# A nanobody against a TetR/AcrR family regulator

A tyrosine with an arginine on one side and a phenylalanine on the other marks the binding site on this target, a TetR/AcrR family transcriptional regulator from Rhodobacterales. Every structure and outcome described here is computed, and none has been checked by experiment.

Target sequence: MNERSFSTGTRMAQANISEPPVQPDHRSVEILDGVRRAFSEKGFDGASMQDLARSCGMSVGNFYRYFPSKAAIVAALILRDLAEMEQSFRAILASDDPLSGLRATVRFRVSEASCIGEGQLWAEITAAALRKAEISAVTTHMEHEIVGYLTAIFAKVKGIDPEAARDRYYPQAMLIIMLVKSASMHPAENSVTQTRLTDLLLRTIDRTIDDVAADDLKGRTYA

Starting nanobody sequence: EVQLVESGGGLVQPGRSLTLSCAASGFTYSDIASGWYRQAPGKQRELVAAIDDGKTEYADSVKGRFTISRDNAKNSIYLQMNSLRPEDTALYYCAILAFQIIGGIRVFVEMYWGQGTQVTVSS

Here is the predicted structure of the unmutated complex.
Amino acid sequence: MNERSFSTGTRMAQANISEPPVQPDHRSVEILDGVRRAFSEKGFDGASMQDLARSCGMSVGNFYRYFPSKAAIVAALILRDLAEMEQSFRAILASDDPLSGLRATVRFRVSEASCIGEGQLWAEITAAALRKAEISAVTTHMEHEIVGYLTAIFAKVKGIDPEAARDRYYPQAMLIIMLVKSASMHPAENSVTQTRLTDLLLRTIDRTIDDVAADDLKGRTYA
Amino acid sequence: EVQLVESGGGLVQPGRSLTLSCAASGFTYSDIASGWYRQAPGKQRELVAAIDDGKTEYADSVKGRFTISRDNAKNSIYLQMNSLRPEDTALYYCAILAFQIIGGIRVFVEMYWGQGTQVTVSS
């Protein structure tokens, strides 16, 4: 009998996090959801620390114990997103058909990224990263981790060393990241034209994945 | 897995003292803030005392009477409660906020709670 995972649910290992002797009362997920709500309502620059604390049901003093700055909040949001992505990518790597799993995960991410509130926040964070080195460092960390997940999948598929896959397929991984991110930041109404754009974007991502799968490894030395 | 186990609660008379202890196990984070919270029947959970990198903070209602401390070698957090009053009656919880450094920034990772220990102050 397999031991039950402590994963947080149905999203690639999200499971019930409640167990007898361990009792997280208000989980980091609920706190960060409150932060997202305040940012969605007031914008990244417009939400004061007092607004953020109120949205989380906290005093300002208590909120500062979690988040001494907006940069710290951005970093916490990124860590949460990375933890969820890692669970998804681990499941893909364990599957019999990693590319099919990758395509399905990308389609899900593009659909989720179409949420207007989420895309606006990440556009504002991207702009802040141009001005603030600490935010840039955190967003760069996120990109490096996601590239690592994608190229690990490519390494498994191509039967090559992970470092070789990262070197050879960095552009394809980065293009996929850029297209998913751009989909989230595009402000659009629900329409037939928007649906056609999303389909084209998804086909472009699929073709990028196809290029990796079809790549002839001749002309470069890999382990 | 992280576990926090409180002990030291009980029934005491007004004016007496208790020491609460919280033993942490399965904890792999090196950067933490620790605290004690309490919840009286029908009331919201409130912060009683916190300690972060040697800096302490107390609720106004307990200032001068309660002292929080941490023993890093034993991975334990203590609350010394002096001059106890009936209004201190509550279920007391130990809590730990875990952090990591990313890009030079201290980043909140997760919060952990104990199961609580009852303190009852009554004649």

Residues are numbered sequentially along each chain, without an antibody numbering scheme. Each variant is built on the best design so far, the incumbent, and compared with it.

## The Y66 patch and the neighbouring helices

L97P+F108L alters two residues in the binder's CDR3 loop. L97 rests against target R65 and Y66, while F108 lies among target S28, I31, Y66 and F67. The predicted verdict is strongly destabilizing for binding, and the starting design stays. The variant has no reliable placement on the target. Proline may distort the loop and leucine may underfill the ring's space, but the two effects cannot be separated.

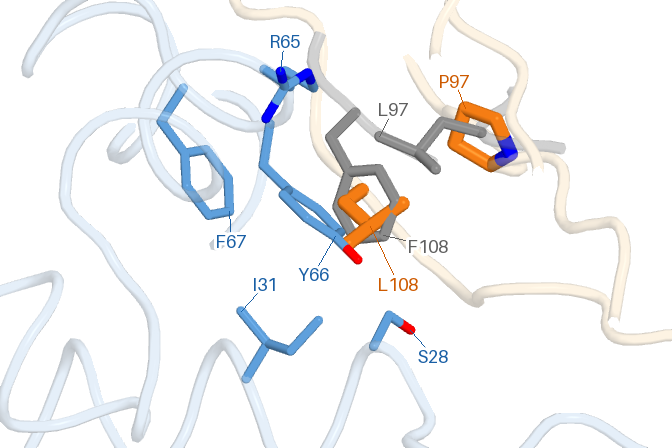
L97P+F108L laid onto the earlier pose by target S28, I31, R65, Y66 and F67, with old side chains gray, new ones orange and target residues blue. These views use one predicted model apiece and draw its polar contacts as dashes; the text goes by what most predictions agree on, which may be fewer bonds.

I105M replaces a CDR3 isoleucine that touches target A71, A72, E134 and V138. The change is predicted to hurt binding and is dropped. The binding geometry becomes uncertain; a branched, fairly rigid side chain plausibly suits this surface better than flexible methionine.

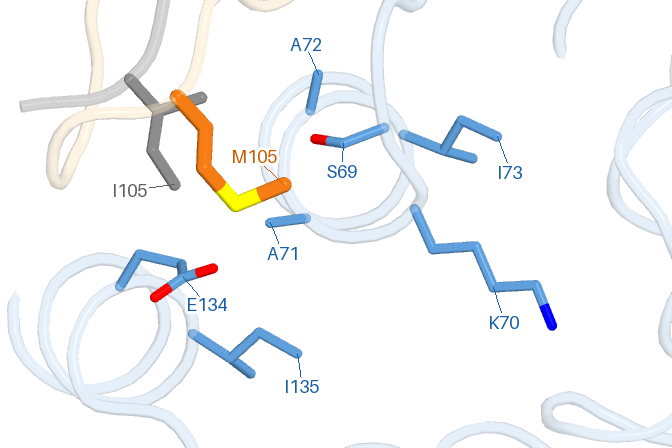
I105M laid onto the earlier pose near target A71, A72 and E134.

R106V+F108Y removes a CDR3 arginine that grazes target A72 and adds a hydroxyl to the ring lying against target I31 and F67. Relative to the incumbent, the pair sharply lowers predicted affinity and is discarded. No dependable pose emerges. Burying a hydroxyl may be costly, although the loss of the arginine could also contribute.

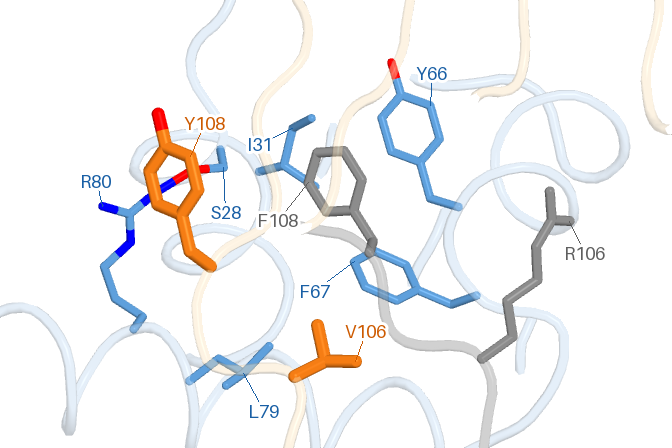
R106V+F108Y laid onto the earlier pose, with target S28, I31, Y66, F67, L79 and R80.

F108V changes only the ring that meets target S28, I31, Y66 and F67. The outcome is a greatly destabilized complex in the model, so phenylalanine stays. The new contacts cannot be trusted, but valine is probably too short to span this patch, and it offers no ring to the target's aromatic pair.

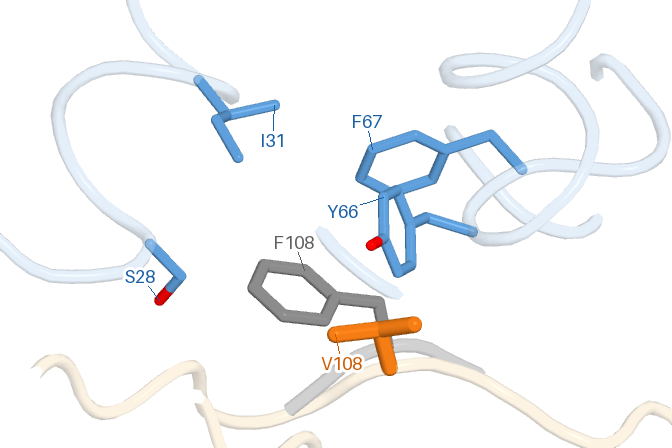
F108V beside target S28, I31, Y66 and F67.

## Around L79 and R65

Q100D puts an acid in place of a CDR3 glutamine that only brushes target L79. The computed verdict is stabilizing for binding, and this variant becomes the incumbent. D100 makes no persistent contact with the target, but the binder shifts and its V109 settles against L79. The benefit may be indirect, perhaps arising from the shape of the loop.

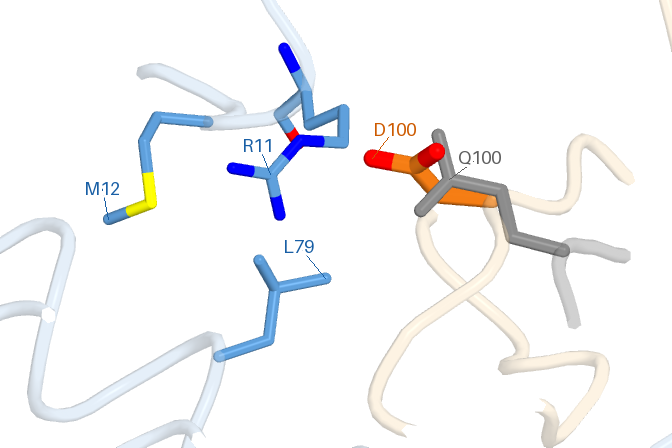
Q100D with target R11, M12 and L79.

A50Y enlarges a CDR2 alanine that now lies just within reach of target R65. The change is roughly neutral for predicted binding and is not adopted. The pose adjusts and the tyrosine lies against R65. Aromatic rings often pair well with arginine, yet here the added contact brings no clear gain.

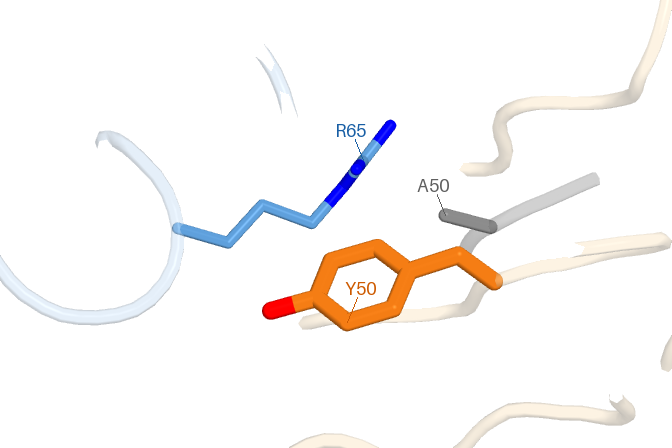
A50Y beside target R65.

E57Y+V107W introduces two large aromatics. Binder E57, in CDR2, has only marginal contact with target R65, while V107, in CDR3, sits against target A75 and A76. With the incumbent as the baseline, the pair greatly lowers expected affinity and is rejected. The binder can no longer be placed with confidence. Tryptophan may be too bulky so close to the helix, though losing an acid near R65 may matter too.

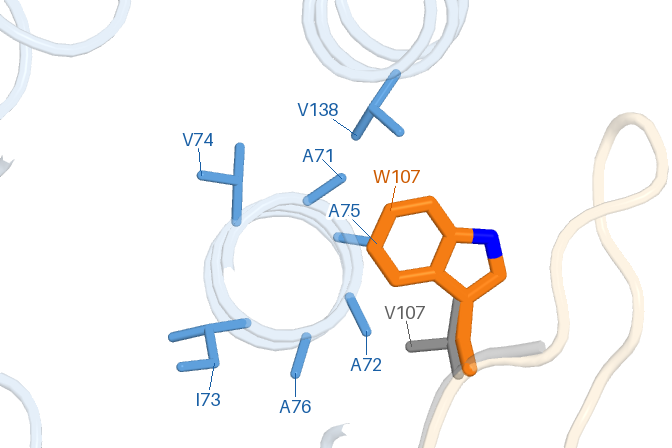
V107W laid onto the earlier pose near target A72, A75, A76 and V138.

L97Q puts a polar amide where the binder's leucine meets target R65 and Y66. It leaves the predicted stability of the complex about unchanged, and leucine is retained. In a shifted pose, glutamine merely skims both residues, and binder M111 loses its contact with Y66. Close hydrophobic packing at position 97 therefore appears dispensable in this background.

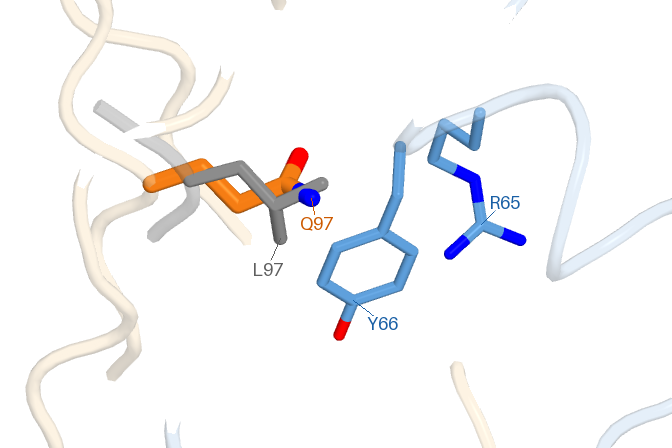
L97Q beside target R65 and Y66.

V109N replaces the CDR3 valine that leans on target L79. The predicted verdict is destabilizing for binding, so valine stays. No reliable geometry is available, but asparagine would probably give up water on approaching the leucine side chain without gaining a hydrogen bond in return.

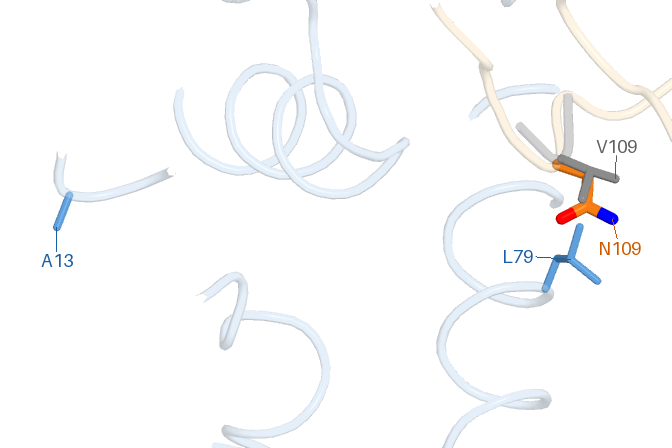
V109N with target A13 and L79.

E57N+L97F neutralizes the binder acid at the fringe of target R65 and enlarges the leucine touching R65 and Y66. The change badly hurts predicted binding, and neither mutation is kept. The pose is unresolved. Since glutamine is tolerated at position 97, crowding by the ring seems likelier than a strict need for leucine, but E57N may bear some or all of the cost.

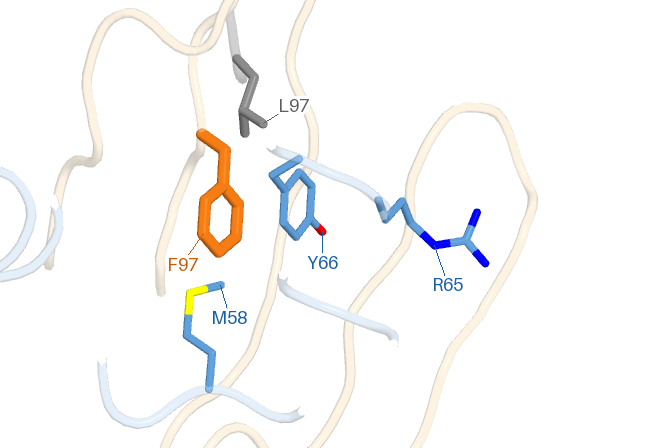
L97F with target M58, R65 and Y66.

## The N-terminal segment and the rim of Y66

Y112V shortens a CDR3 tyrosine that makes only glancing contact with target R4. Against the incumbent, it lowers computed affinity and is set aside. Valine finds no lasting partner, and as the binder shifts, its E110 loses a hydrogen bond to target S28 and its M111 leaves target Y66. The tyrosine may serve mainly to hold its neighbours in position.

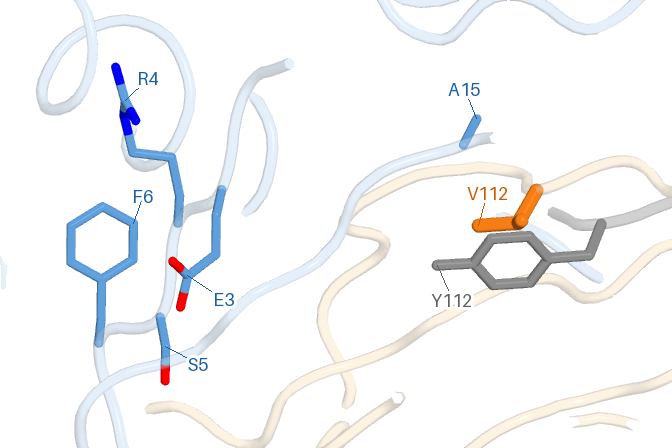
Y112V with target E3, R4, S5, F6 and A15.

M111E exchanges the CDR3 methionine resting on target Y66 for an acid. The outcome is a large predicted stabilization of the complex, and E111 joins D100 in the incumbent. In the adjusted pose, glutamate lies against target R27 and Y66 and forms a hydrogen bond to the tyrosine. It probably preserves some of methionine's packing while placing a hydrogen-bond acceptor by the hydroxyl and a negative charge near the arginine.

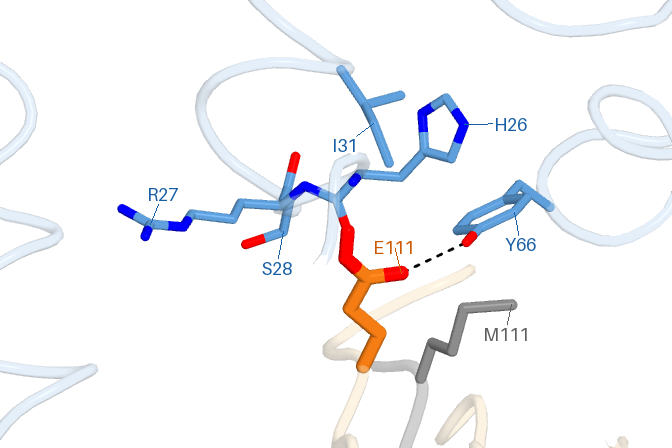
M111E among target H26, R27, S28, I31 and Y66.

## From the H141 helix to S28

A50Y+G103V combines tyrosine at the binder alanine bordering target R65 with valine at a CDR3 glycine that scarcely reaches target A137, V138 and H141. The modelled verdict is stabilizing for binding, and both mutations are carried forward. Y50 lies against R65, and V103 engages all three helix residues. The pose shifts, parting binder L47 from R65 and breaking a hydrogen bond between binder Y37 and target N62. Because A50Y alone is neutral in the earlier background, valine's added nonpolar surface is the likelier source of the gain, although G103V is never tested alone.

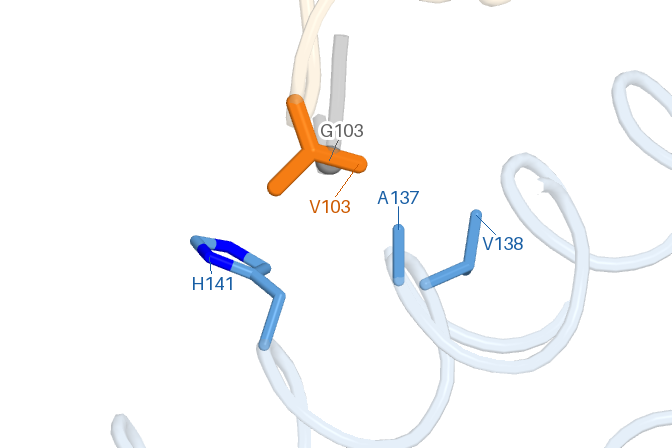
G103V beside target A137, V138 and H141.

L97V+F108L trims both the binder leucine on target R65 and Y66 and the phenylalanine among target S28, I31, Y66 and F67. The change is predicted to hurt binding severely, and the incumbent stands. V97 retains only Y66, and L108 only F67. The binder moves, and although its I105 gains contact with target A71, E110 loses its packing and backbone hydrogen bond with S28, and E111 loses the salt bridge it makes to target R27 in the incumbent. An underfilled patch seems to unsettle the polar contacts nearby. The result for F108V points toward position 108, without clearing L97V.

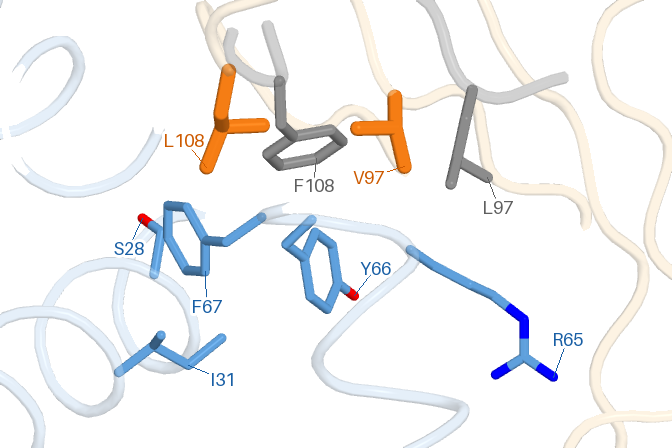
L97V+F108L with target S28, I31, R65, Y66 and F67.

E110L replaces the CDR3 glutamate that lies against target S28 and hydrogen-bonds to both its side chain and its backbone. Compared with the incumbent, it lowers predicted affinity by a wide margin and is dropped. The variant has no trustworthy pose. Leucine's side chain cannot accept hydrogen bonds, which likely explains the loss.

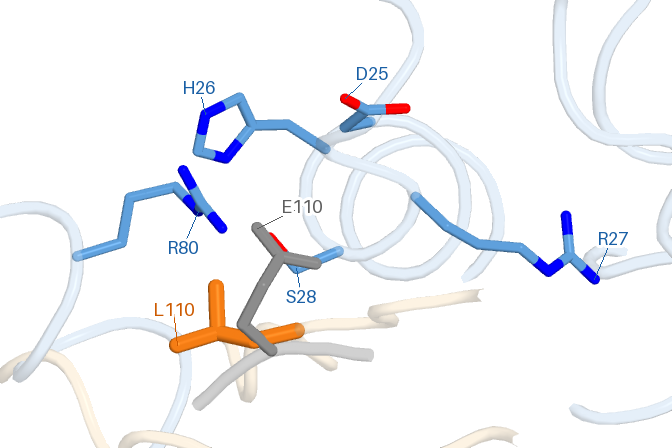
E110L laid onto the earlier pose near target D25, H26, R27, S28 and R80.

## The interface as a whole

The best design carries A50Y+Q100D+G103V+M111E and is predicted to bind far better than the starting nanobody.

Final sequence: EVQLVESGGGLVQPGRSLTLSCAASGFTYSDIASGWYRQAPGKQRELVAYIDDGKTEYADSVKGRFTISRDNAKNSIYLQMNSLRPEDTALYYCAILAFDIIVGIRVFVEEYWGQGTQVTVSS

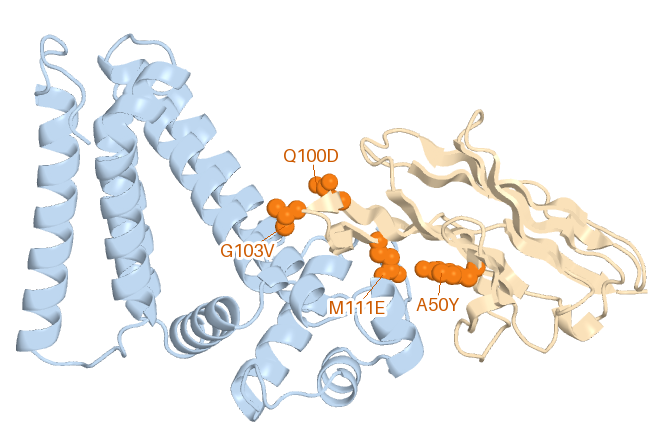
The final complex, with the target pale blue, the binder pale orange and the side chains that differ from the start as orange spheres.

The predictions favor a binder whose CDR3 sets a phenylalanine at position 108 against target I31, Y66 and F67, with two glutamates close by: E110 for target S28, and E111 for target R27 and Y66. Along the helices they favor compact, branched hydrophobic side chains, with binder V103 on A137, V138 and H141, I105 on A72, V107 on A75 and A76, and valine at 109. Binder D100 and Y112 are preferred despite little direct contact. Around target R65, the best design has a salt bridge from E57 and packing from Y50 and L97, though alanine at 50 and glutamine at 97 each fare about as well in single comparisons.

The predictions disfavor shrinking F108, making position 110 nonpolar or 109 polar, and placing methionine at 105 or valine at 112. Tyrosine at 108, tryptophan at 107, replacement of E57 or R106, and proline, valine or phenylalanine at 97 also deserve caution, although the evidence against them comes only from paired mutations.